Side-chain swaps in a minibinder against the arginine repressor

The target was the arginine repressor from Bacillota.

Target sequence: MKSKRHAMITRLIAAQNIETQEELAGILREHGFSVTQATVSRDIKELRLVKVLTSEGRYRYATVEKAEADMQERFIQMFTNCVLSVNSAGNLIVLKTIAGSASAACEAVDSLKWPEILGTIAGDNTIFLAVHDVKAVPELVRKFQKMMK

Starting binder sequence: SYRSERKYVRAAIRELKKGKVPVINLREASLDFAYYMMKLGDRDEKMLEAHREVREVIRGDMTEEEYERAKEELVRLLEKLERKIEEAERRQ

Modelled complex:
């Protein structure tokens, strides 16, 4: 019933690129669900489905949780592409980046929403991160270093 | 390639222009803008500052008015980025 239909929707959007409500309805009918377009529209809202852009330039449905996980992977990839070194001085973490890349690396760091980080400021090739508690700095540095591997 | 990057940016512009999108889509597009500006090596200070302002707004909770303004500005920035990618493609 509703829970079985929702479980099927979740499985289907994970397995294939479904771009429209009409496509989703059609695929659900192929799997034996008797659905109207209004039913599918409500399911999308209840499941909190969003459209996300794939690397091929096409959108697909995904859950918010999956979209956030995929975006975190993209932040890590941007970080590894931009950041050359990680060091600290007291409550500051200093990231060195490829010339002109500090803004992109800053976007990646901001998107992680790590509560230990008060704020960031970026120049052309350098980011300073202000950290709440100096005791948190070593672990944050290790996290950044692990992202660079 | 510049061609696939242009296609990607165009798809993001189209989706944002269709109407109200979830906040995750604005954050996704903001990250894409930063990434492709970096890959181009483009240091257009006005665009980067405008993007920083958008980033600061979408990071937090937004009023409906702040949402619409941030989305409009992000679309404008992505349109400029698309043209820069097109120019880079032509020089190749």

All structures and binding changes described here were computed, not measured.

The first design made the swap R27->E in the binder's second helix, where arginine lay against target M71 and near the like charge of target K113. The binder was predicted to end up binding about as well as before. Glutamate kept the M71 contact and formed a salt bridge with K113, which suggested that charge mattered little here. The starting binder remained the reference, the best design so far, on which each new design was built.

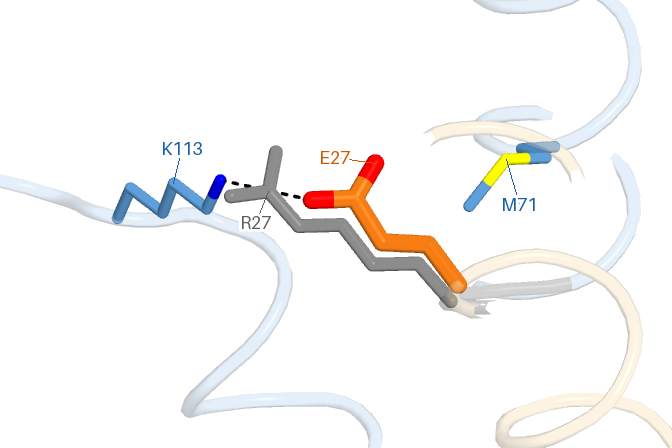
R27->E beside target M71 and K113, with the old side chain gray, the new one orange and target residues blue. These views use one predicted model apiece and draw its polar contacts as dashes; a bond that most other predictions lack is treated as absent in the text.

The second design combined E28->M, Y35->H and M38->T, all in helix 2. E28 had formed a salt bridge with target R74, while Y35 and M38 had rested on target M78 and C82, respectively. Binding was expected to be weaker than the reference's. The variant could not be placed reliably on the target, so no single swap could be blamed, and all were dropped.

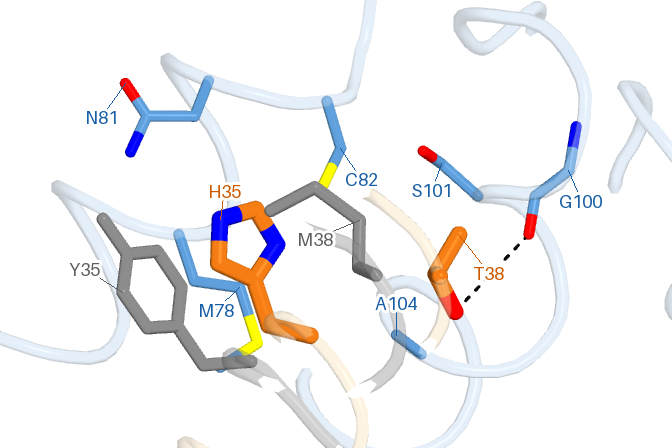
M38->T and Y35->H near target M78, N81, C82 and A104.

The third design, L31->R, changed a helix 2 leucine nestled against target R74, F75 and M78. The prediction was a loss of affinity, and leucine stayed. No dependable complex emerged, but a positive charge was probably ill suited to a largely nonpolar patch bordered by another arginine.

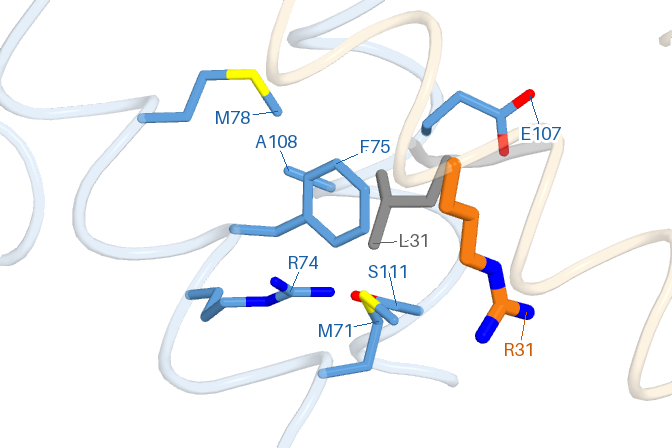
L31->R among target M71, R74, F75 and M78.

Next came I24->E, N25->D and R43->V. In helix 2, I24 had touched target V50, A67, E68 and M71, and N25 had hydrogen-bonded to the backbone of target K51. The loop residue R43 had met target A99 and paired with target D124. The computed verdict on binding was unfavorable, and the set was discarded. The binder's position was uncertain; burying a charge at position 24 was one possible cause among several.

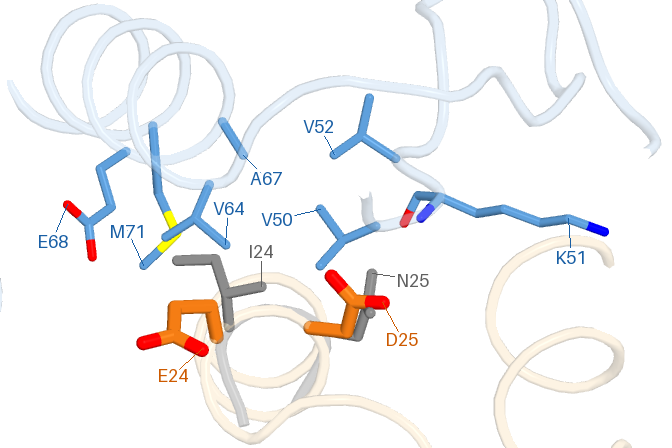
I24->E and N25->D, overlaid on the reference, near target V50, K51, A67, E68 and M71.

In helix 1, Y8->A removed a ring that leaned on target L53 and hydrogen-bonded to target R74. The swap yielded a binder predicted to be equivalent to the reference, and was not adopted. Alanine only grazed target L53 and G57, while binder E28 gained a contact with target V52. The tyrosine appeared dispensable.

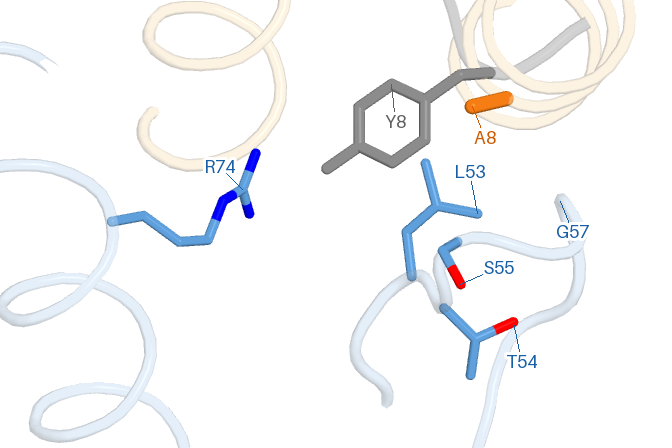
Y8->A near target L53, G57 and R74.

The sixth design joined I24->E, M38->F and R43->P, at positions that had touched the target around V50 and M71, at C82, and at A99 and D124, respectively. With these in place, the target was predicted to be engaged less well, and the reference stood. No trustworthy arrangement was found. Both designs containing I24->E had now lost ground, but both had also changed binder R43, leaving the cause open.

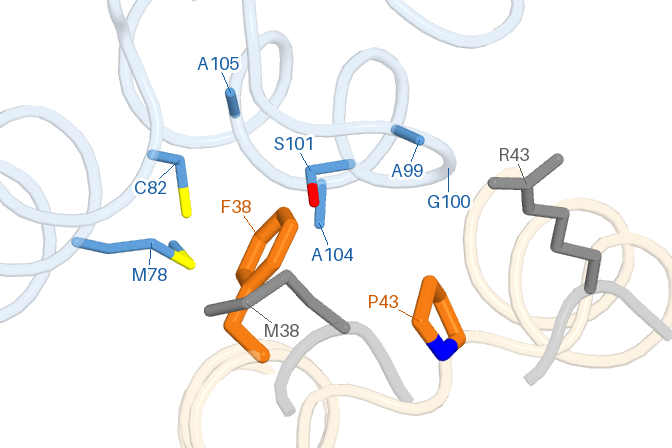
M38->F and R43->P near target M78, C82, A99 and G100.

The seventh design, R27->A, shortened the side chain that lay on target M71. The binder ended up with worse predicted binding, and the swap was dropped. Its contacts could not be assigned with confidence. Since glutamate had been tolerated, position 27 probably needed enough length to reach M71 more than any particular charge.

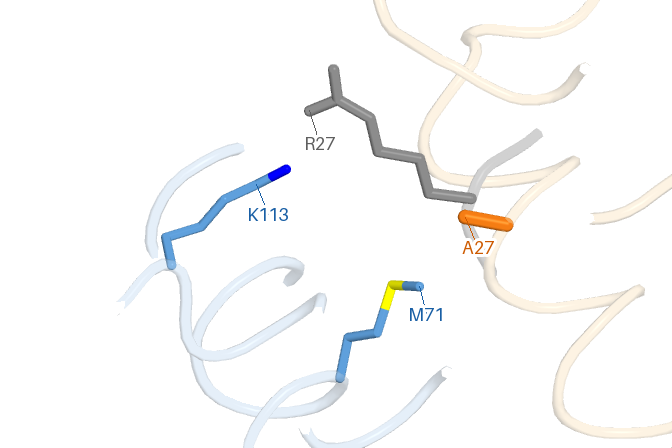
R27->A beside target M71 and K113.

The swap E28->W replaced the glutamate paired with target R74. Expected binding was on par with that of the reference, which was retained. Tryptophan spread over target D70, M71 and R74, and this packing may have made up for the missing salt bridge.

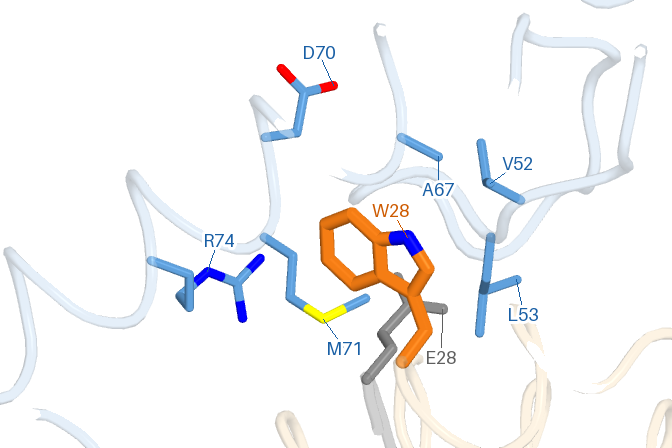
E28->W near target D70, M71 and R74.

The ninth design carried E5->Y, H51->N and E72->D, in helices 1, 3 and 4. Neither glutamate had touched the target consistently, and H51 had only brushed target E107. A loss of affinity was predicted, so none was kept. The variant had no reliable placement, and the sparse original contacts did not explain the result.

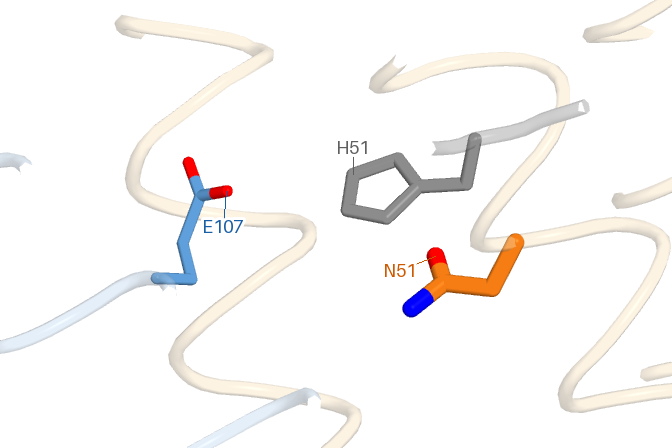
H51->N, overlaid on the reference, beside target E107.

The tenth design combined Y8->T, H51->F and R55->K. Y8 had contacted target L53 and R74, and H51 had skimmed target E107. R55, in helix 3, had lain along E107 and formed a salt bridge with target D110. The modelled binding verdict was neutral, leaving the reference unchanged. Threonine still touched L53, phenylalanine made no lasting contact, and lysine paired with E107. Keeping a positive charge beside these acidic target residues may have been enough.

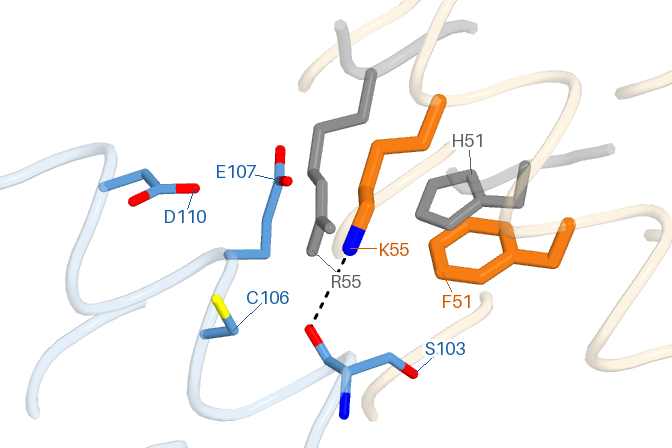
R55->K and H51->F near target E107 and D110.

The swaps Y8->R, R27->A and E28->R altered residues that together had contacted target L53, M71 and R74. They yielded a binder predicted to be looser, and were set aside. The bound geometry was unresolved. R27->A had been harmful alone and might have sufficed, though two new arginines near target R74 could have added repulsion.

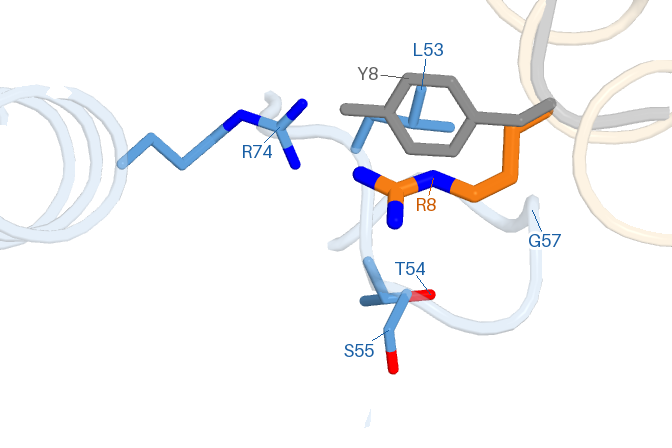
Y8->R near target L53, S55 and R74.

The twelfth design, R55->H, changed the arginine that reached target E107 and D110. With histidine in place, computed engagement of the target was worse, and arginine stayed. No convincing complex was obtained. Being shorter than lysine or arginine and mostly uncharged, histidine was probably a poor partner for the two carboxylates.

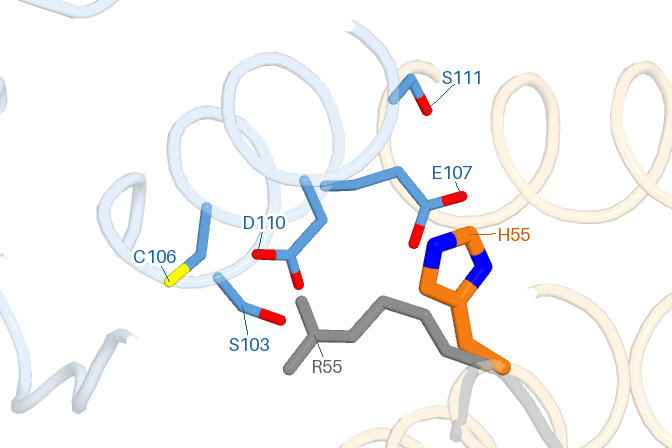
R55->H, overlaid on the reference, near target E107 and D110.

In the binder's loop, R43->D reversed the charge of the residue that touched target A99 and paired with target D124. The binder was predicted to end up binding worse, and the swap was discarded. Its placement was doubtful, but repulsion between the two aspartates was a plausible cause.

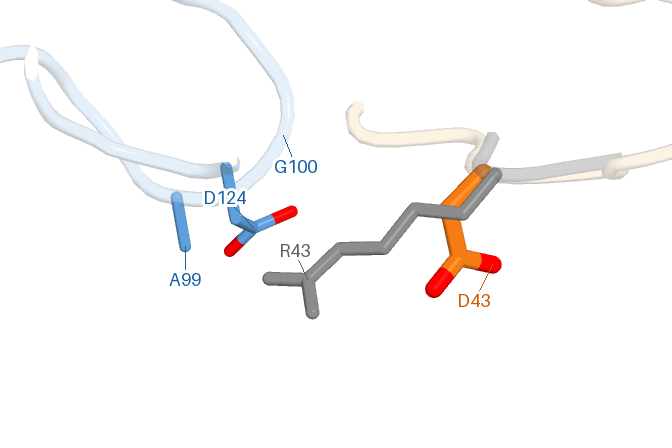
R43->D near target A99, G100 and D124.

At the same site beside target A99 and D124, the next design made the swap R43->H. Binding was expected to match that of the reference, which stayed as it was. Histidine made only glancing contact with target A99 and G100. The salt bridge therefore seemed optional, and aspartate's penalty more likely came from its negative charge.

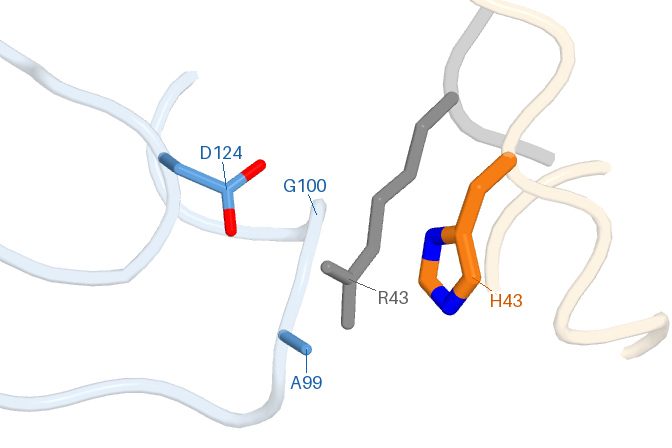
R43->H near target A99, G100 and D124.

The fifteenth design brought together R27->K, A34->Q and Y35->W in helix 2, where the old residues had rested on target M71, A104 and M78, respectively. The prediction was a large gain in affinity, and this design became the reference. Lysine kept the M71 contact. Glutamine reached target M78, S103, A104 and E107, hydrogen-bonding to S103 and E107, and tryptophan covered target Q77 and M78. Elsewhere, binder M38 gained contact with target M78 and binder R43 with target G100, while binder E28 lost its salt bridge to target R74. Fuller packing around M78 and the new hydrogen bonds probably helped, although no swap could be credited alone.

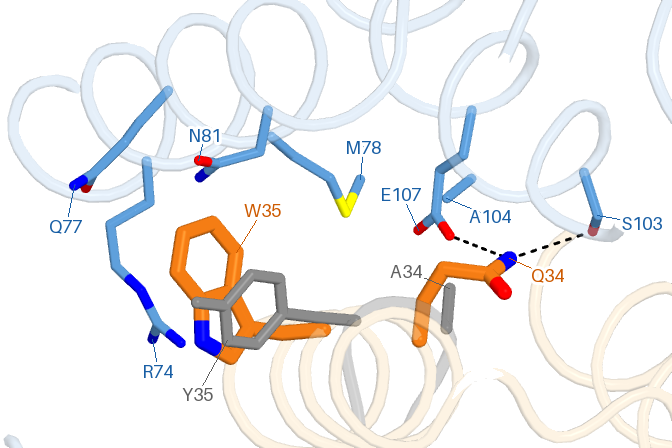
A34->Q and Y35->W among target Q77, M78, S103, A104 and E107.

On this background, R55->L replaced an arginine that now formed salt bridges with both target E107 and D110. The predicted binding verdict was strongly unfavorable, and arginine was retained. The variant could not be positioned with any certainty. Taken with the histidine and lysine designs, this suggested that position 55 needed a long, positively charged side chain.

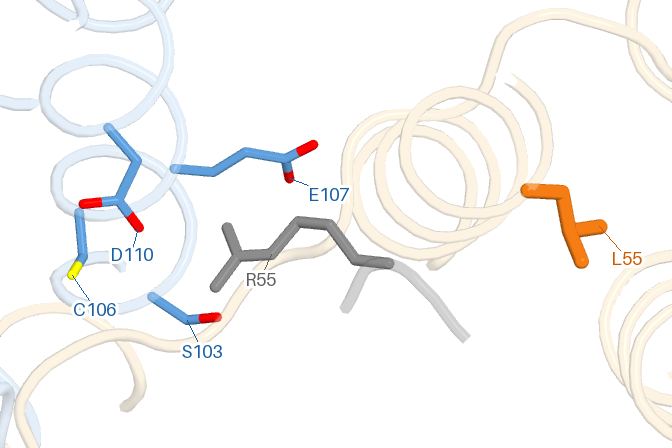
R55->L, overlaid on the reference, near target E107 and D110.

The swap I24->Q put a polar amide where isoleucine had fitted against target V50, A67, E68 and M71. With it in place, the target was predicted to be engaged far worse than by the reference, so isoleucine stayed. Glutamine kept only the V50 and A67 contacts. Binder Q34 also lost its packing against target E107, and binder M38 against target M78 and A104. The isoleucine may thus have been a hydrophobic anchor that seated the whole helix.

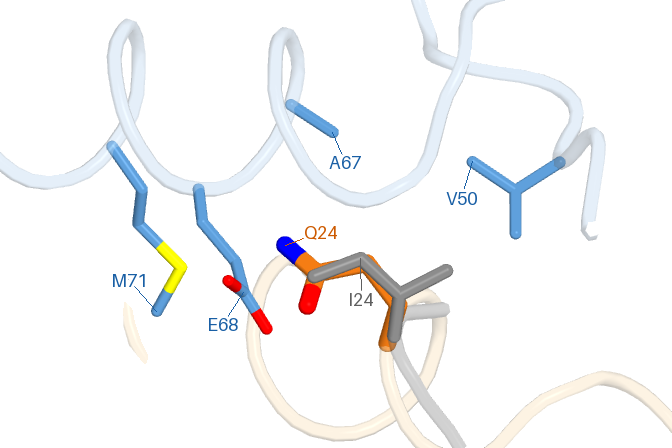
I24->Q among target V50, A67, E68 and M71.

In helix 1, E15->Y changed a glutamate that lay against target Y59. The swap yielded a binder predicted to be tighter, and it was kept. Tyrosine touched both target K51 and Y59; binder E28 gained contact with target V52, while binder A11 lost contact with target L53. The ring probably offered a broader surface to the target's tyrosine and the nonpolar stem of its lysine.

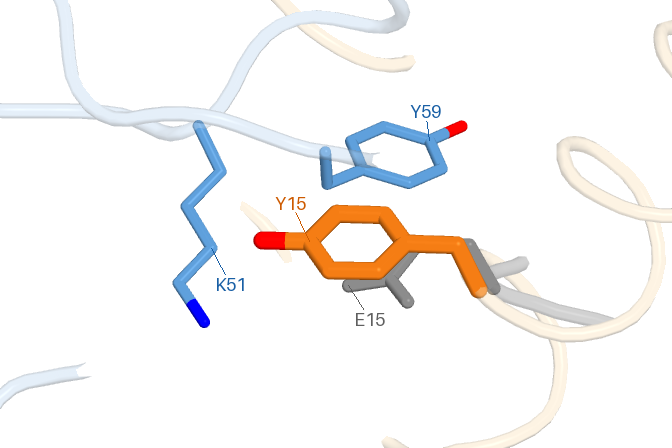
E15->Y beside target K51 and Y59.

That design was the best overall. It carried E15->Y, R27->K, A34->Q and Y35->W, had a confidently modelled interface, and was predicted to bind far better than the starting binder.

Final binder sequence: SYRSERKYVRAAIRYLKKGKVPVINLKEASLDFQWYMMKLGDRDEKMLEAHREVREVIRGDMTEEEYERAKEELVRLLEKLERKIEEAERRQ

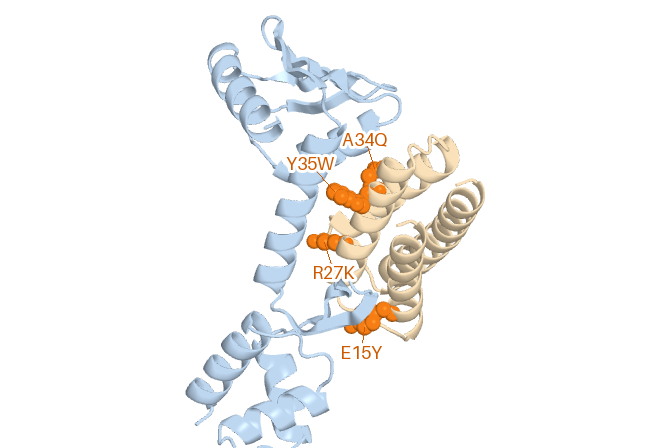
The whole final complex, with the target pale blue, the binder pale orange and the side chains that differ from the start as orange spheres.

Against this target, the predictions favored a binder whose second helix laid hydrophobic side chains at 24, 31, 35 and 38 across target V50, M71, F75, M78 and C82. They favored a long side chain at binder position 27, with K27, Q34 and W35 supported as a set, an aromatic ring at 15 against target K51 and Y59, and a long positive residue at 55 facing target E107 and D110. Binder N25 and D32 kept polar links to the target's K51 backbone and R74, though neither was tested alone, and binder positions 8 and 28 allowed some variety. The changes to avoid, as modelled, were a polar residue at 24, arginine at 31, alanine at 27, a negative charge at 43 and loss of the positive charge at 55.